Substitutions in an antibody Fv against a DUF3006 domain-containing protein

The starting design is an antibody Fv modelled against a DUF3006 domain-containing protein from Bacillota, with its heavy-chain loops resting on a surface made mostly of strands. Every structure and binding effect here is computed by a predictive model, and none is measured.

Target: MKGIIDRFEGQFAIVELDDGEIVNVPKIRMPSDAEEGMVIDIDETITINYKETEIRKTENDSLAKELWED

Starting design: VH: EVQLLESGGGLVQPGGSLRLSCAASGFTFLLYLMSWVRQAPGKGLEWVSSIEQLFGDTYYADSVKGRFTISRDNSKNTLYLQMNSLRAEDTAVYYCARGDYIPSTGGVLLDVWGQGTTVTVSS VL: QAVLTQPASLSASPGASASLTCTLRSGINVGDYDIYWYQQKPGSPPQYLLRYYSDSDKQQGSGVPSRFSGSKDASANAGILLISGLQSEDEADYYCMIYLDNRSVFGGGTKLTVL

Predicted structure:
Amino acid sequence: MKGIIDRFEGQFAIVELDDGEIVNVPKIRMPSDAEEGMVIDIDETITINYKETEIRKTENDSLAKELWED
Amino acid sequence: EVQLLESGGGLVQPGGSLRLSCAASGFTFLLYLMSWVRQAPGKGLEWVSSIEQLFGDTYYADSVKGRFTISRDNSKNTLYLQMNSLRAEDTAVYYCARGDYIPSTGGVLLDVWGQGTTVTVSS
Amino acid sequence: QAVLTQPASLSASPGASASLTCTLRSGINVGDYDIYWYQQKPGSPPQYLLRYYSDSDKQQGSGVPSRFSGSKDASANAGILLISGLQSEDEADYYCMIYLDNRSVFGGGTKLTVL
Repeated sequence: MKGIIDRFEGQFAIVELDDGEIVNVPKIRMPSDAEEGMVIDIDETITINYKETEIRKTENDSLAKELWED
Repeated sequence: EVQLLESGGGLVQPGGSLRLSCAASGFTFLLYLMSWVRQAPGKGLEWVSSIEQLFGDTYYADSVKGRFTISRDNSKNTLYLQMNSLRAEDTAVYYCARGDYIPSTGGVLLDVWGQGTTVTVSS
Repeated sequence: QAVLTQPASLSASPGASASLTCTLRSGINVGDYDIYWYQQKPGSPPQYLLRYYSDSDKQQGSGVPSRFSGSKDASANAGILLISGLQSEDEADYYCMIYLDNRSVFGGGTKLTVL
């Protein structure tokens, strides 16, 4: 399944899953390069979905550009 | 709806073994800490064991170390407790509980409990 | 010495307030821990009531009336569950818990009787 890293708080990553469920995951269980806004794949381990992360980043940048001139 | 349903309790002789199961539904099981908590007849709550999310580091009460083994099958959304070398003092209702981390404090809330399964250890 | 100590029983009248204490063992500072509270009625599993860490970091359980509240008494090294406006349905066993060294440690429980 997929989730999005919403933020880090203390020693935890706050993750929103595709169904809207919010879960608190200890940082030690996260990939070392995990950052806020990244898409993660959740199976037996947590891994960064670099492809979906880049797609989401590109979509968000396009929306922000449409909302603002210059 | 979040649900936990324990099974596998029964009557067993001292020195015997039982395996408890807890079927989980309505939440992303692999991302939660899971616990067993027991209650002897007429007594209070006693934490027995916990297993962390994913790979599952395990922790045990001193009273059960070496005799009980907690495990999880994340593909079946099922928590287990293997109980070996059972003693009369292990007689209790055994509850399965879901643990949720509190990021700001590092605490763990046991927020959802099953109805329990009864283990009786008697000759 | 027990990690958490609760009085075995407490009685109070309908409409009054009850103050249930959860005292931590010497060497364990109440200020460093969430204090979790659970209600249990006969024949039922425990139900989460609330947690209290500080006035700015606390949580009421879903559906739990606001007349249930948590606090701490630092001088007594204790967590406090206050139940105001007592009702007959509040008659139950109450357990406190802390998460310590990867263990969920419970108090012995207090039986609250509403007369």

Numbering is sequential along each chain. Binder residues are labelled heavy or light, and unlabelled residues belong to the target.

In CDR-H1, heavy T28, heavy L30, heavy L31 and heavy Y32 cover a hydrophobic patch of M1, L17, V23 and I42, with hydrogen bonds to E21. In CDR-H2, heavy E52 forms a salt bridge with R29, heavy Q53 meets P26, and heavy L54 meets I46. In CDR-H3, heavy Y101 lies against F12 and P26, while heavy P103 contacts E9, F12, I14 and N24.

Each design is compared with the incumbent, the best design so far.

1. Problem: Heavy T28 contacts M1 and L17 and hydrogen-bonds to E21, while heavy L31 contacts L17, V23 and I42. What does heavy T28Y/L31Y do? Solution: Predicted affinity falls. No reliable pose emerges. The rings may crowd the patch, but neither substitution can be blamed individually.

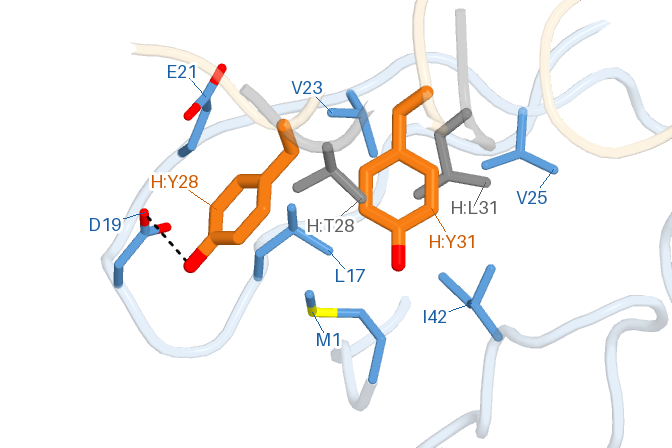
Heavy T28Y/L31Y near M1, L17, E21, V23 and I42, with old side chains gray, new ones orange and target residues blue. The close-ups each come from a single predicted structure, whose polar contacts are dashed; the text goes by what most predictions agree on, which may be fewer bonds.

2. Problem: Heavy Q53 rests against P26. How does heavy Q53L fare? Solution: Predicted affinity rises, and this design becomes the incumbent. Leucine contacts both P26 and R29. The added nonpolar packing probably outweighs the loss of the salt bridge between heavy E52 and R29.

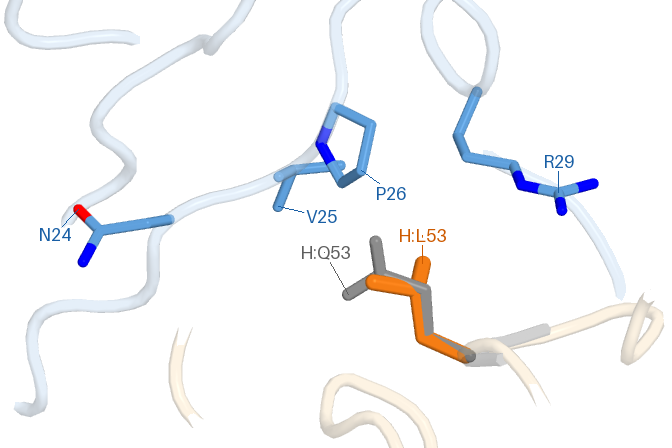
Heavy Q53L beside N24, V25, P26 and R29.

3. Problem: Heavy S104 only grazes E9. What follows from heavy S104Y? Solution: Predicted affinity falls. Tyrosine presses against E9 and G10, perhaps shielding the acidic group from water without supplying a bonding partner.

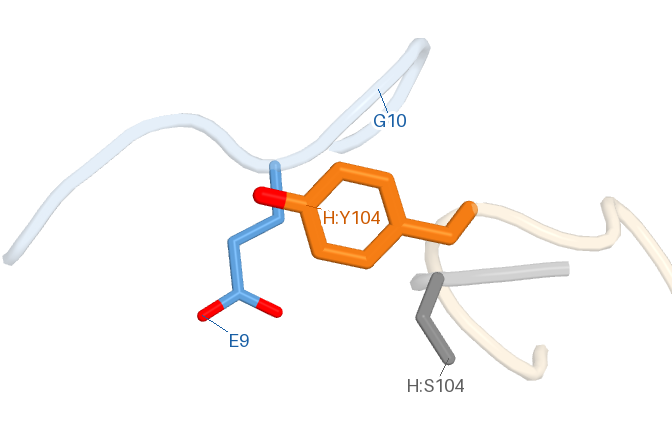
Heavy S104Y beside E9 and G10.

4. Problem: Heavy T28 touches M1 and L17 and hydrogen-bonds to E21 through both backbone and side chain. What happens with heavy T28I? Solution: Predicted affinity falls sharply, and the binder's placement becomes uncertain. Isoleucine lacks the hydroxyl and adds bulk where space may be tight.

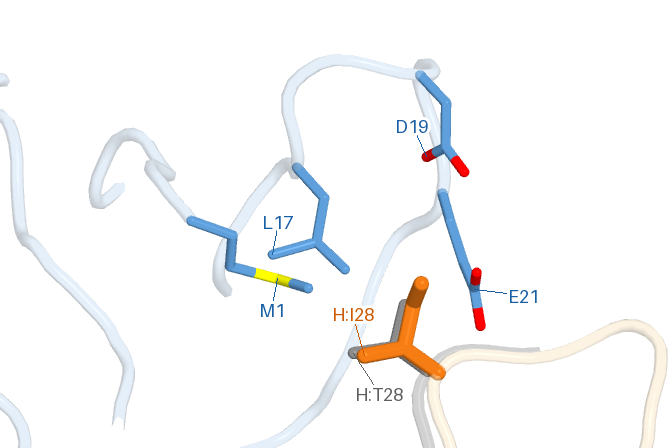
Heavy T28I with M1, L17, D19 and E21.

5. Problem: Heavy L30 leans on I42. How does heavy L30W compare? Solution: It lowers predicted affinity. Tryptophan retains I42 and reaches D43, but a large aromatic ring may be a poor partner for this acidic loop.

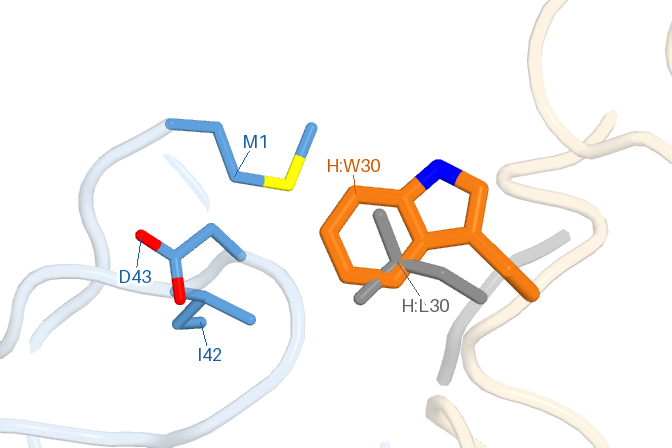
Heavy L30W near M1, I42 and D43.

6. Problem: Heavy Y101 contacts F12 and P26, and its backbone hydrogen-bonds to N24. What does heavy Y101T do? Solution: Predicted affinity falls. Threonine keeps F12 and the backbone bond but loses P26, suggesting that the ring's span matters.

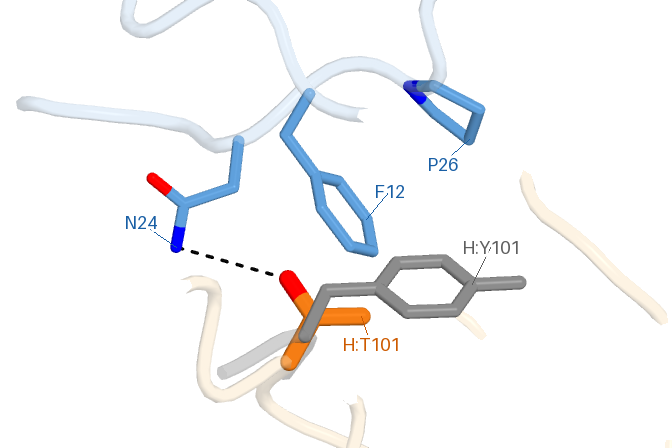
Heavy Y101T with F12, N24 and P26.

7. Problem: Heavy L30 sits against I42. What comes of heavy L30K? Solution: Predicted affinity rises, so the substitution joins heavy Q53L in the incumbent. Lysine lies along M1 and hydrogen-bonds to the backbone of I42. Its flexible carbon chain and terminal amine seem to suit a spot offering both nonpolar surface and a backbone carbonyl.

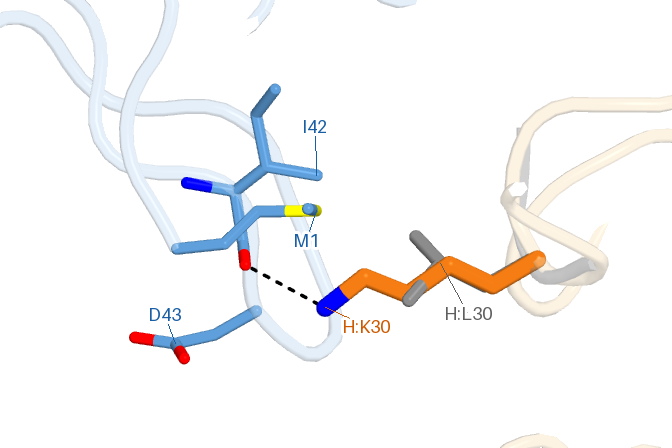
Heavy L30K near M1, I42 and D43.

8. Problem: Heavy Y32 hydrogen-bonds to E21 and contacts V23. How does heavy Y32L fare? Solution: The fall in predicted affinity is large, and there is no dependable pose to inspect. Leucine is hydrophobic but cannot replace the hydroxyl's bond to E21, a likely cause.

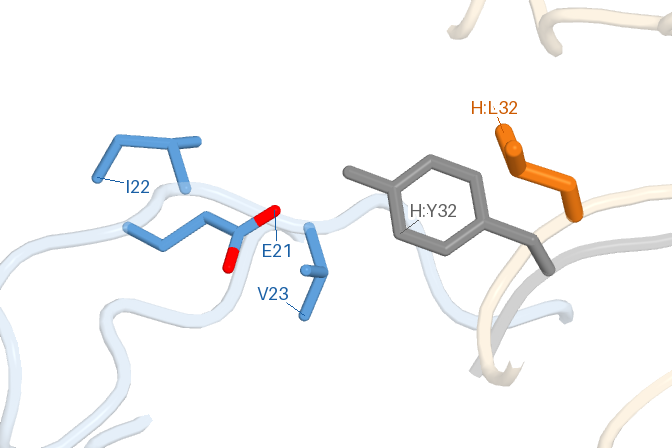
Heavy Y32L beside E21, I22 and V23.

9. Problem: Heavy G106 makes only faint contact with F12. What is the effect of heavy G106Y? Solution: Predicted affinity falls. Tyrosine gains packing against Q11 and F12, so the contacts do not explain the result. The loop may need glycine's flexibility.

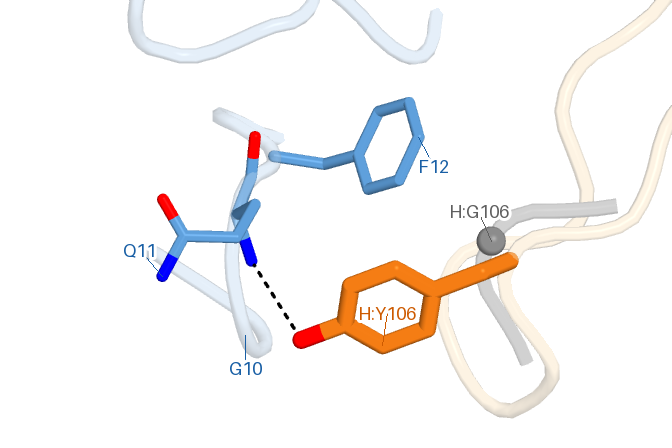
Heavy G106Y with G10, Q11 and F12.

10. Problem: Heavy G56 just brushes R29. What happens with heavy G56W? Solution: Predicted affinity holds roughly steady, and the incumbent stays. Tryptophan settles against V25 and R29 while heavy L54 loses I46, so gain and loss may cancel.

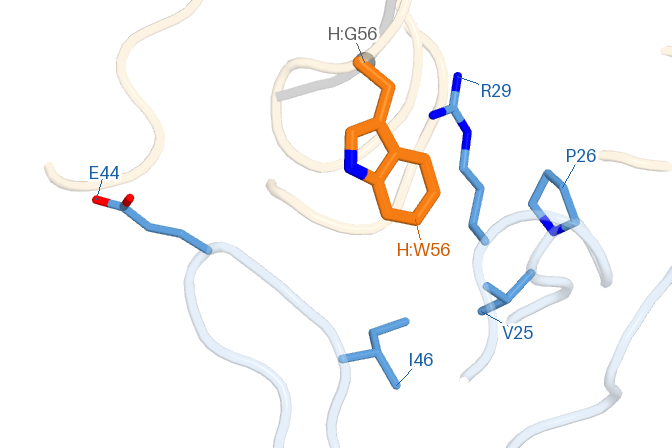
Heavy G56W near V25, R29 and I46.

11. Problem: Heavy K30 contacts M1 and bonds to the I42 backbone, while heavy Y101 contacts F12, P26 and N24. What does heavy K30S/Y101N do? Solution: Predicted affinity falls. Serine loses the bond and scarcely reaches M1. Asparagine keeps F12 and adds a hydrogen bond to the N24 backbone, but loses P26. Shortening either side chain could be responsible.

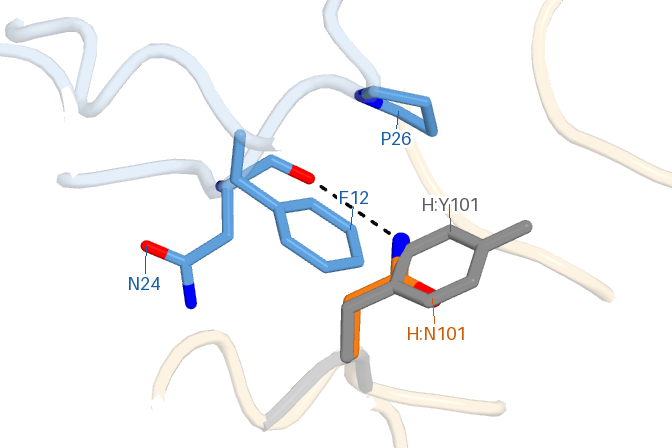
Heavy Y101N with F12, N24 and P26.

12. Problem: Heavy D100 lies at the fringe of N24. How does heavy D100E compare? Solution: Predicted affinity is essentially unchanged, and the substitution is not kept. Glutamate also only skims N24, suggesting that neither acid contributes much direct contact.

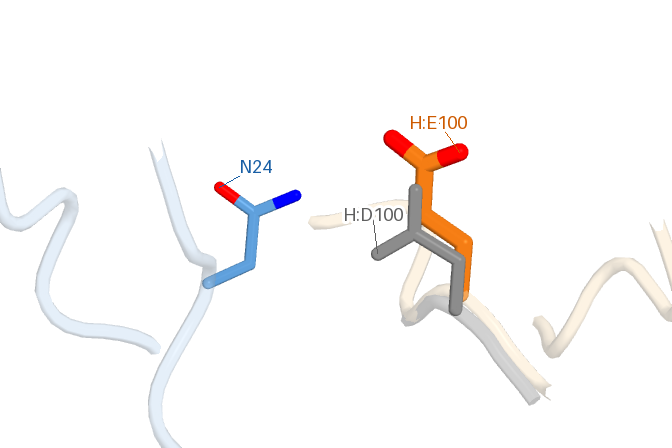
Heavy D100E beside N24.

13. Problem: Heavy K30 engages M1 and the I42 backbone, and heavy Y101 engages F12, P26 and N24. What follows from heavy K30M/Y101D? Solution: Predicted affinity falls steeply. Methionine contacts M1 and I42 without the hydrogen bond, while aspartate keeps F12 and the backbone bond to N24 but loses P26. A charge against F12 may be costly, though the two effects cannot be separated.

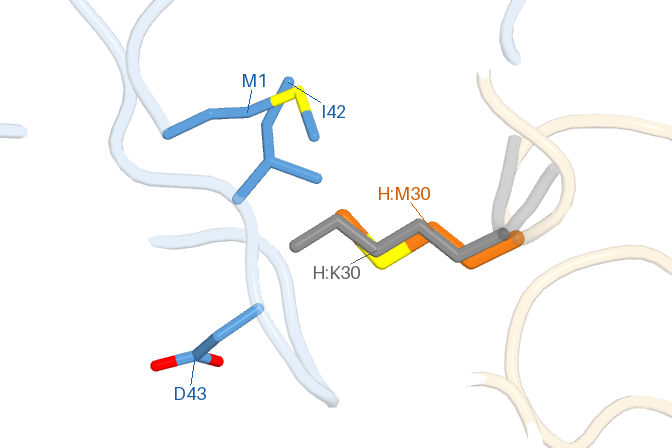
Heavy K30M near M1, I42 and D43.

14. Problem: Heavy Y32 rests on V23 and bonds to E21. What does heavy Y32I do? Solution: It brings a large fall in predicted affinity and leaves the pose unresolved. Together with the leucine result, this suggests that hydrophobicity alone cannot replace tyrosine's ring and hydroxyl.

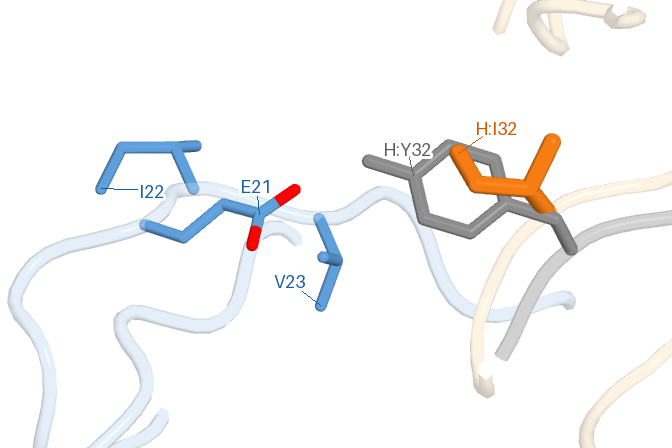
Heavy Y32I beside E21, I22 and V23.

15. Problem: Heavy F55 lies against E44. How does heavy F55D fare? Solution: Predicted affinity rises, giving a new incumbent. Aspartate leaves E44 and only grazes R29, so direct contacts explain little. Removing a nonpolar ring from beside an acid may help, as may longer-range attraction to R29.

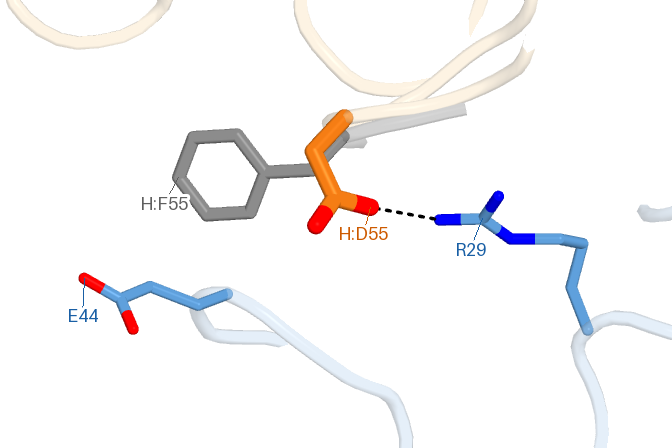
Heavy F55D with R29 and E44.

16. Problem: Heavy K30 now contacts M1 and I42 and bonds to the I42 backbone. What comes of heavy K30H? Solution: Predicted affinity falls. Histidine makes only glancing contact with M1, I42 and D43, and the hydrogen bond disappears. It probably lacks lysine's reach.

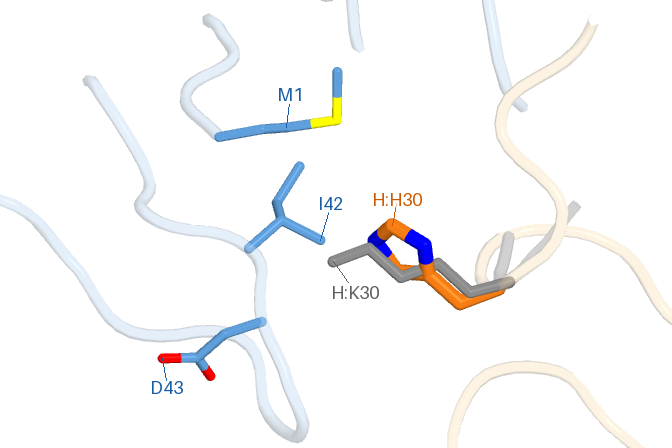
Heavy K30H near M1, I42 and D43.

17. Problem: Heavy T28 contacts M1 and L17 and bonds to E21, while heavy L53 now contacts just P26. What happens with heavy T28A/L53E? Solution: Predicted affinity rises, and both substitutions are kept. Alanine retains M1 and the backbone bond to E21, giving up L17 and the side-chain bond. Glutamate contacts P26 and forms a salt bridge with R29, and heavy E52 regains its own. Charge pairing plausibly drives the gain, but neither substitution is tested alone.

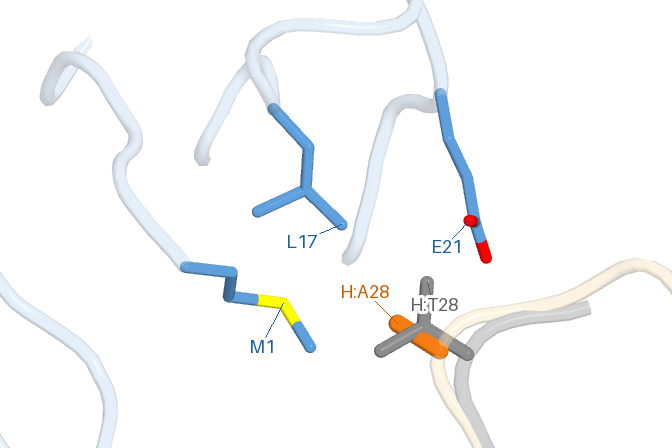
Heavy T28A with M1, L17 and E21.

Design 17 is the best overall. It carries heavy T28A/L30K/Q53E/F55D relative to the start, and its predicted affinity is far higher.

Final design: VH: EVQLLESGGGLVQPGGSLRLSCAASGFAFKLYLMSWVRQAPGKGLEWVSSIEELDGDTYYADSVKGRFTISRDNSKNTLYLQMNSLRAEDTAVYYCARGDYIPSTGGVLLDVWGQGTTVTVSS VL: QAVLTQPASLSASPGASASLTCTLRSGINVGDYDIYWYQQKPGSPPQYLLRYYSDSDKQQGSGVPSRFSGSKDASANAGILLISGLQSEDEADYYCMIYLDNRSVFGGGTKLTVL

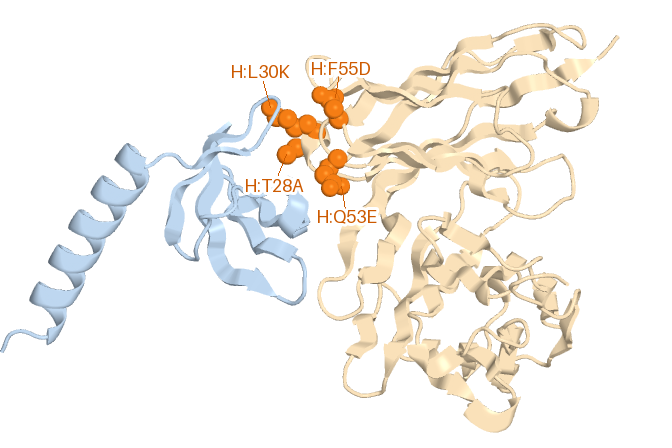
The whole final complex, with the target pale blue, the binder pale orange and side chains that differ from the start as orange spheres.

The predictions favor an interface carried by the heavy chain. In CDR-H1, they favor a small residue at heavy position 28, where the hydroxyl appears dispensable, and lysine at heavy position 30 to reach the I42 backbone. Heavy L31 covers the hydrophobic patch, and heavy Y32 supplies a ring for V23 and a hydroxyl for E21.

In CDR-H2, the favored arrangement places acids near R29, with heavy E52 and heavy E53 forming salt bridges and heavy D55 close by, while heavy L54 contacts R29 and I46. In CDR-H3, it keeps aromatic heavy Y101 across F12 and P26, alongside heavy P103, which is never varied.

The predictions disfavor bulk at heavy position 28, tryptophan or histidine at heavy position 30, aliphatic replacements for heavy Y32, short polar replacements for heavy Y101, and tyrosine at heavy positions 104 and 106. Matching the target's charges and hydrogen-bonding groups appears to serve predicted affinity better than adding large rings.